The target is a DUF982 domain-containing protein from Alphaproteobacteria, or possibly one domain of it. The binding site is largely helical and mixes exposed hydrophobic side chains with charged ones. The binder is a 126-residue nanobody, and residues are numbered sequentially along each chain. Every structure and outcome here is computed, and no binding has been measured.

Target sequence: MIEVNWGETITLYAPKYKKIEHFRTIEKAQYWLRCKWPEMTAQRSEALLKTQLAMDCLIPVGEAKNAFITAAHAAGYSTRTAT

Starting nanobody: QVQLVESGGGPVEAGGSLRLSCAASGRTYWIKTFAWFRQAPGKEREFLSVLYEMTGIISIADSVKGRFTMSRDPAKITVYLQMNGLKPEDTAVYYCAAANPSYHYFTTVYRTSADWGQGTQVTVSS

Folding the sequences together gives this model.
């Protein structure tokens, strides 16, 4: 399976626990949404949908990236985007 | 098996509105989601919207958010796509689809097991 690169790295900060995690591919983001996400929110469900759609070329990758960032904010993470 | 019949397509001037309908019949009790897709000539199929039957939750693609809305008739097994502010770029065949995906395999189920309508043409002139 080919991993889908966002073209940039999304870094999640968990200020409460001072944890940092880096996400360069949709597959890592999807794994974290499924297996390591702190809350079962509506925004998590939307990001899971959008990441699947983007992997199948049914929406642009940027839309899945934005849904992931939105889910991260809803879960209490801060985010940073870097090339 | 579920039979889906789209209607409401046709020619429309830019800036206009159309409402597409998709009537479902057959073994409809198995359906957990309804979705709209479109495909323009020479382009890949594009996701537009999905409605989750149990919750009524709707997700819509960013490309059409604010212009297109999806809804359902609570008395019938019919879903709608209201399209406002139509542009020439919206010209495509629009497809209704229905499936019962597991929550882990949404797109796999739609690719392999969904019931699809025949499609309805929408043509937006300048």
């Amino acid at each position: 399976m080919i991993e889908v690169n966002w073209g940039e790295t999304i870094t999640l900060y968990a200020p409460k626990y001072k944890k940092i995690e880096h996400f360069r591919t949709i597959e890592k983001a999807q794994y974290w949404l499924r297996c390591k996400w702190p809350e079962m929110t509506a925004q998590r469900s939307e990001a899971l949908l959008k990441t699947q759609l983007a992997m199948d070329c049914l929406i642009p990758v940027g839309e899945a990236k934005n849904a992931f960032i939105t889910a991260a904010h809803a879960a209490g993470y801060s985010t940073r985007t870097a090339t | 098996q579920v039979q889906l019949v789209e209607s409401g397509g046709g020619p429309v001037e830019a800036g206009g509105s159309l409402r597409l309908s998709c009537a479902a019949s057959g073994r409809t009790y198995w359906i957990k989601t309804f979705a709209w897709f479109r495909q323009a000539p020479g382009k890949e199929r594009e996701f537009l919207s999905v409605l989750y039957e149990m919750t009524g939750i709707i997700s819509i693609a960013d490309s059409v958010k604010g212009r297109f809305t999806m809804s359902r008739d609570p008395a019938k097994i019919t879903v709608y796509l209201q399209m406002n502010g139509l542009k020439p770029e919206d010209t495509a065949v629009y497809y209704c689809a229905a499936a019962n995906p597991s929550y882990h395999y949404f797109t796999t189920v739609y690719r392999t097991s969904a019931d699809w309508g025949q499609g309805t043409q929408v043509t937006v002139s300048s």

In the starting model, the nanobody's framework residues Phe37, Arg45 and Phe47 gather around target Leu58, and Phe47 also reaches Leu53 and Ile59. CDR3 lies along the target surface from Arg34 to Asp56. Each swap below changes a nanobody residue in the running best, initially the starting design.

The first variant carries His104Leu in CDR3, where the histidine rests against target Arg34. The predicted outcome is a large loss of affinity. No reliable binding pose emerges, perhaps because a purely hydrophobic side chain is a poor neighbour for the charged arginine.

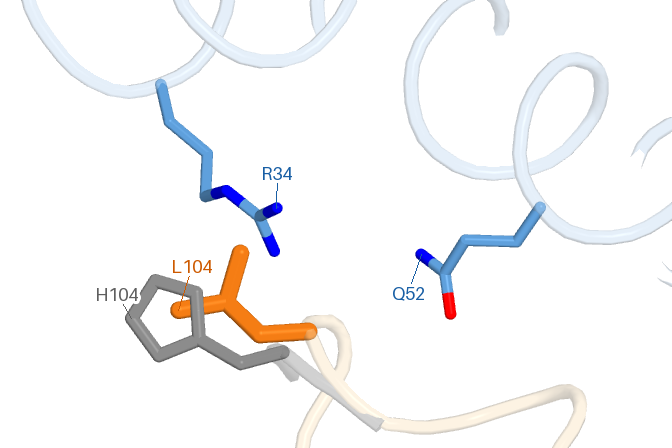
His104Leu is overlaid on the earlier pose near target Arg34 and Gln52, with the old side chain gray, the new one orange and target residues blue. Each close-up shows one of several predicted models, with close polar atoms joined by dashes; the text follows the consensus of the predictions, so the two can differ.

Arg111Pro replaces a CDR3 arginine that forms a salt bridge with target Asp56. Set against the running best, the variant's computed affinity comes out far behind, and its placement on the target is uncertain. Proline cannot pair with the carboxylate and may also distort the loop.

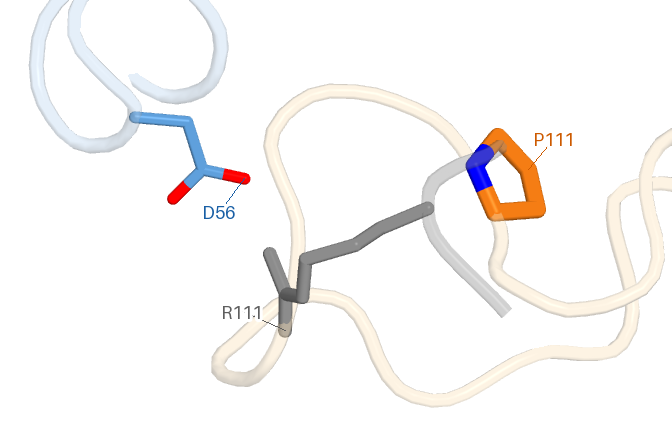
Arg111Pro is overlaid on the earlier pose beside target Asp56.

Tyr52Trp enlarges a CDR2 residue that only grazes target Leu49. There is reason to expect that this swap makes binding stronger, and the variant becomes the running best. The tryptophan makes no consistent target contact, but nanobody Asp62 gains a salt bridge with target Lys50. The benefit may be indirect, through a small change in how the nanobody sits.

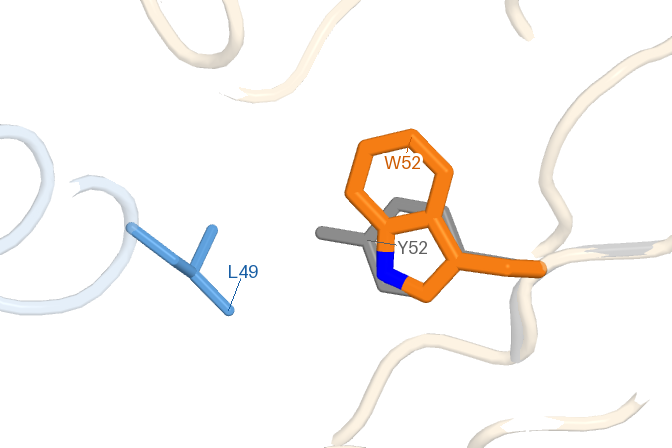
Tyr52Trp is shown with target Leu49.

Thr107Asn alters a CDR3 threonine that lies against target Gln52, Leu53 and Asp56, hydrogen bonding to Asp56 and, through backbone, to Gln52. With this swap, the running best is predicted to remain much the better binder. The variant finds no dependable pose. Asparagine is still polar, but it lacks the branched shape and methyl group that probably fit this spot.

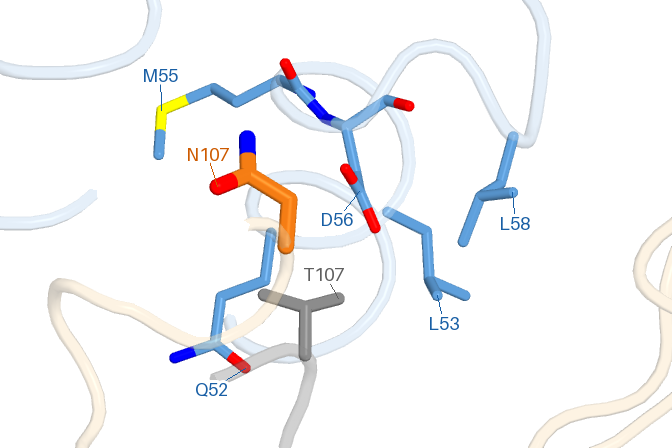
Thr107Asn is shown among target Gln52, Leu53, Met55, Asp56 and Leu58.

Ser59Asp changes the CDR2 serine that hydrogen bonds to target Glu46. The variant is modelled as a far weaker binder than the running best, with no well-defined pose. A likely reason is that a small, neutral hydroxyl gives way to a carboxylate that repels the glutamate.

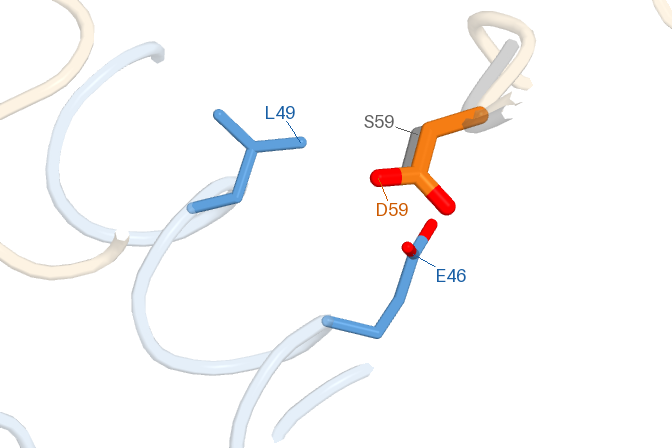
Ser59Asp is overlaid on the earlier pose near target Glu46 and Leu49.

Phe106Arg replaces the CDR3 ring that sits on target Leu49 and Leu53, at a position with a backbone hydrogen bond to Gln52. The swap greatly weakens predicted binding, and the complex cannot be modelled with confidence. A flexible, charged side chain is presumably a poor cover for the leucines.

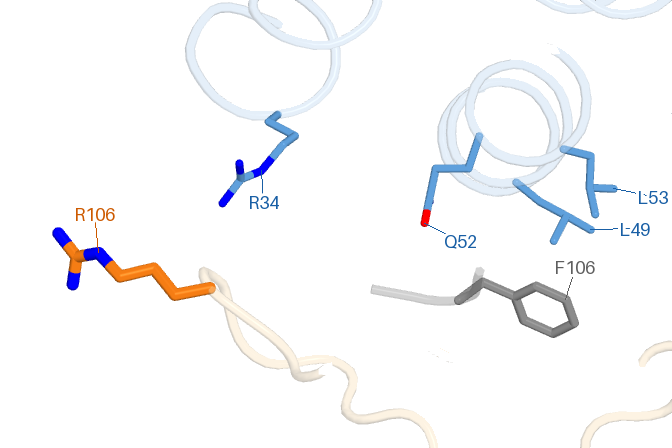
Phe106Arg is overlaid on the earlier pose with target Arg34, Leu49, Gln52 and Leu53.

Tyr103Leu changes a CDR3 tyrosine that touches target Ser45 and makes a backbone hydrogen bond to Gln52. The predicted outcome is a gain of affinity, and the running best now carries both Trp52 and Leu103. The leucine keeps those contacts and also meets target Leu48 and Leu49, which suggests that a branched aliphatic group nestles against the helix better than a phenol ring. Nanobody Thr107 loses its hydrogen bond to target Asp56, so that bond appears dispensable.

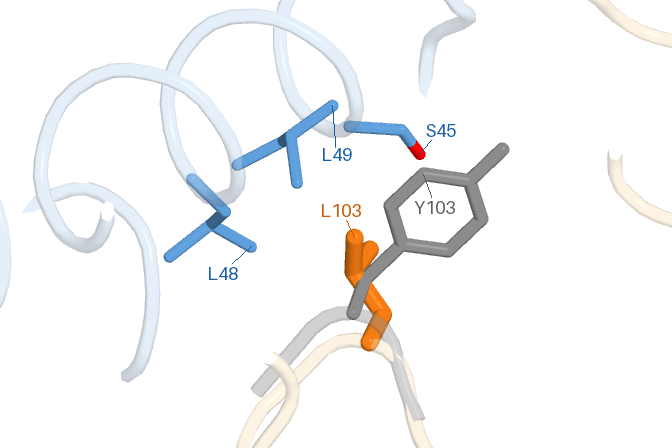
Tyr103Leu is shown with target Ser45, Leu48 and Leu49.

Phe106Ser puts a small polar residue in place of the ring on target Leu49 and Leu53. The variant's expected affinity falls far behind that of the running best. It has no convincing pose, probably because serine leaves the hydrophobic patch uncovered.

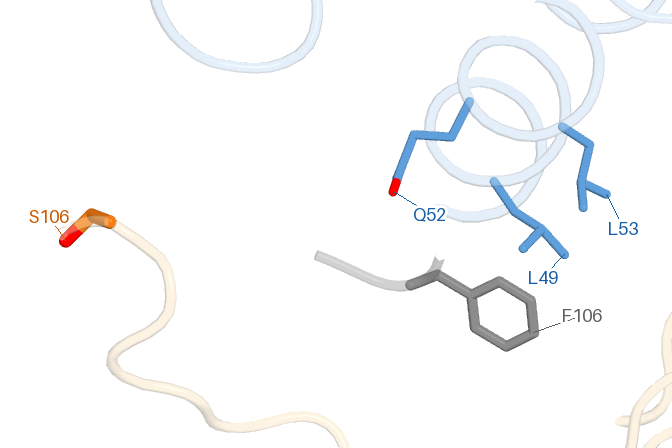
Phe106Ser is overlaid on the earlier pose near target Leu49, Gln52 and Leu53.

Arg111Thr shortens and neutralizes the salt-bridge partner of target Asp56. Binding is expected to be much weaker. The threonine touches target Leu58 instead, while nanobody Arg45 loses its contact with that leucine. Since threonine and proline both fare badly, the common cause is probably the missing long, positive side chain.

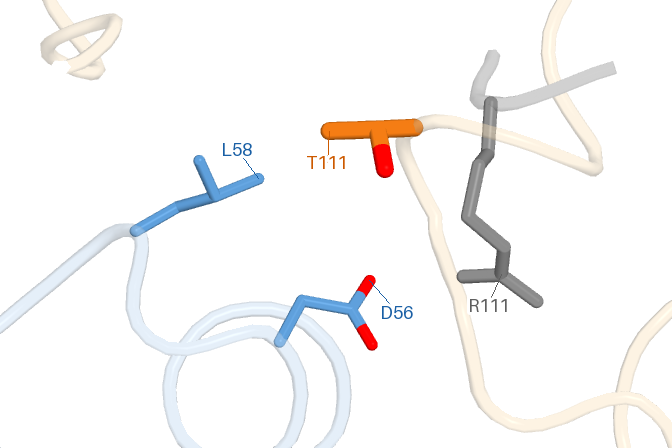
Arg111Thr is shown with target Asp56 and Leu58.

Val50Ile adds a carbon to a CDR2 valine that just brushes target Leu49. The running best is predicted to stay the better binder by a wide margin. Isoleucine touches Leu49 no more than valine does. Nanobody Thr107 regains its hydrogen bond to target Asp56 but loses its backbone bond to Gln52, while nanobody Arg45 and Leu103 part from target Leu58 and Leu48, respectively. The extra bulk may nudge the surrounding interface out of register.

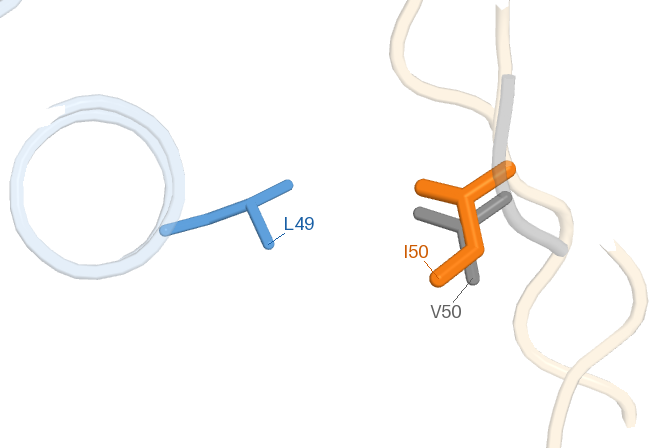
Val50Ile is shown beside target Leu49.

Ser59Asp is tried again, now with Leu103 present, and the serine it replaces still hydrogen bonds to target Glu46. The variant is computed to be a much weaker binder than the running best. This time a pose is obtained, but it is shifted: the aspartate lies close to Glu46 and against target Leu49, and nanobody Arg45 leaves target Leu58. This geometry is consistent with repulsion between the carboxylates.

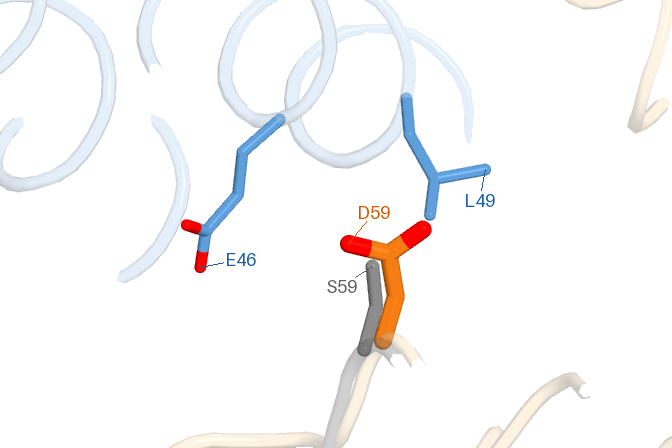
Ser59Asp is shown with target Glu46 and Leu49.

Val50Phe places an aromatic ring where the valine makes its marginal contact with target Leu49. The swap sharply weakens modelled binding and leaves no trustworthy pose. Together with the isoleucine result, this suggests that there is little spare room here, even though valine itself hardly meets the target.

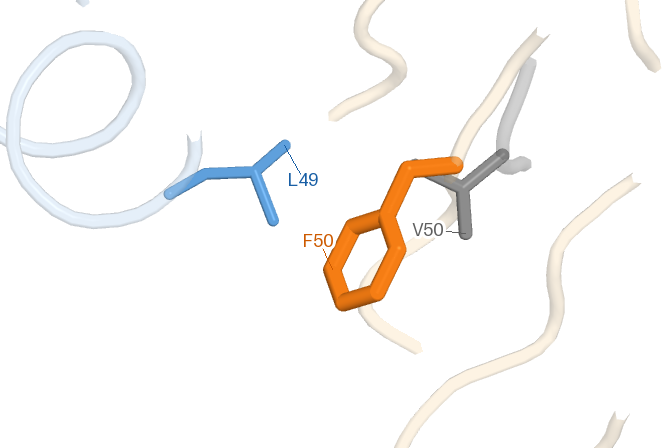
Val50Phe is shown next to target Leu49.

His104Asp replaces the histidine that, in the running best, rests on target Arg34 and makes a backbone hydrogen bond to it. The prediction is essentially no change in affinity, so His104 is retained. Aspartate keeps the backbone bond and trades the packing for a salt bridge with Arg34, whose benefit may be offset by the cost of stripping water from the charges. In light of the leucine variant, the position seems to favor a polar side chain without needing a negative one.

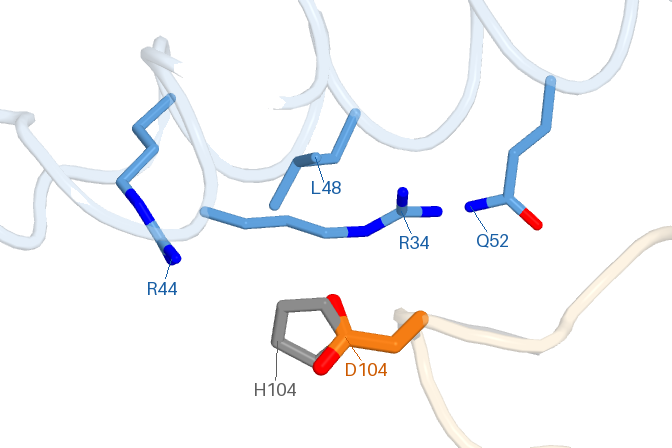
His104Asp is shown with target Arg34, Arg44, Leu48 and Gln52.

Ser59His substitutes an imidazole for the hydroxyl that bonds to target Glu46. The variant's predicted affinity comes out well behind that of the running best, and its pose is unresolved. Histidine can also donate a hydrogen bond, so its size or geometry is the likelier problem.

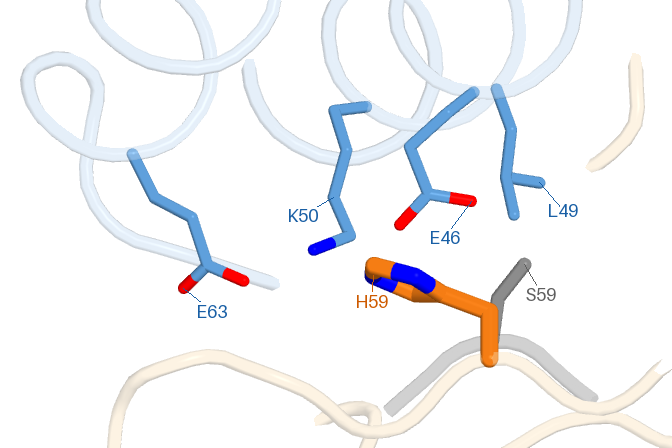
Ser59His is overlaid on the earlier pose near target Glu46, Leu49, Lys50 and Glu63.

Phe106Trp enlarges the ring that covers target Leu49 and Leu53. The modelling gives reason to expect far weaker binding, and it yields no credible pose. Tryptophan is also aromatic and largely hydrophobic, so this result, with those for arginine and serine, points to a need for the right shape as well as the right chemistry.

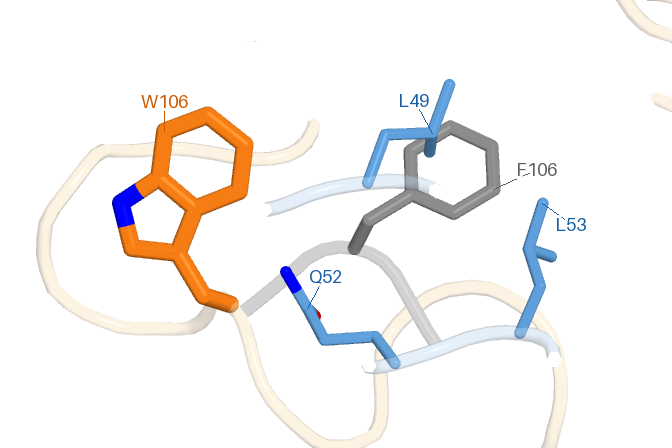
Phe106Trp is overlaid on the earlier pose with target Leu49, Gln52 and Leu53.

Ser59Arg puts a long, positive side chain in place of the serine bonded to target Glu46. The running best is predicted to remain by far the better binder, and the variant cannot be placed reliably. Although its charge complements Glu46, arginine may be too large, and target Lys50 is nearby. Acidic, aromatic and basic replacements all exceed serine in size, which suggests a tight space.

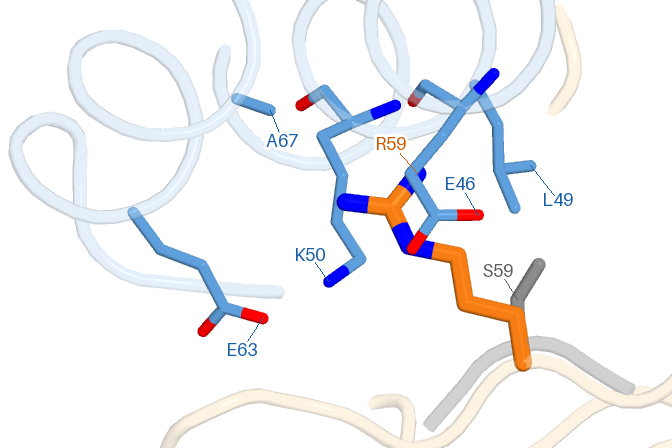
Ser59Arg is overlaid on the earlier pose among target Glu46, Leu49, Lys50, Glu63 and Ala67.

The best design overall carries Tyr52Trp and Tyr103Leu. It is predicted to bind far better than the starting nanobody, although its modelled interface is only moderately confident.

Final nanobody: QVQLVESGGGPVEAGGSLRLSCAASGRTYWIKTFAWFRQAPGKEREFLSVLWEMTGIISIADSVKGRFTMSRDPAKITVYLQMNGLKPEDTAVYYCAAANPSLHYFTTVYRTSADWGQGTQVTVSS

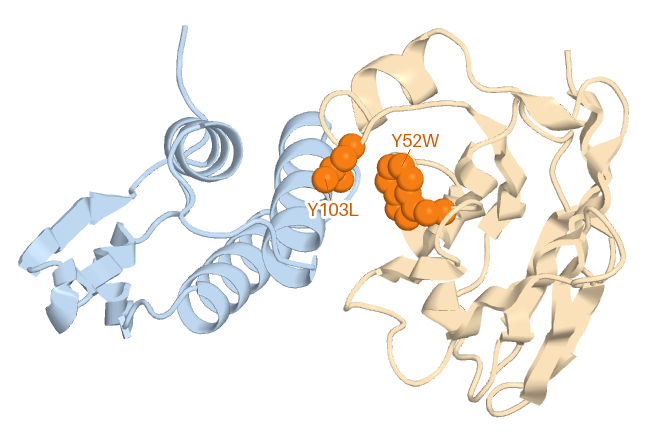
The whole final complex is shown with the target pale blue, the nanobody pale orange and the side chains that differ from the start as orange spheres.

For this target, the predictions favor a binder that covers the exposed leucines with closely fitted hydrophobic groups. Nanobody Leu103 serves target Leu48 and Leu49, Phe106 serves Leu49 and Leu53, and the compact Thr107 fits against Gln52, Leu53 and Asp56. The framework contacts of Phe37, Arg45 and Phe47 with target Leu58 are present in both the starting and final models, though no swap tests them directly.

Around this core, the models favor a small hydroxyl at nanobody position 59 for target Glu46, arginine at 111 for target Asp56, and histidine or aspartate at 104 for target Arg34. Tryptophan is preferred to tyrosine at 52, apparently without direct contact. The predictions argue against extra bulk at nanobody positions 50 and 59, a negative charge facing target Glu46, leucine facing target Arg34, loss of the salt bridge to target Asp56, and changes to the size or polarity of nanobody Phe106 and Thr107.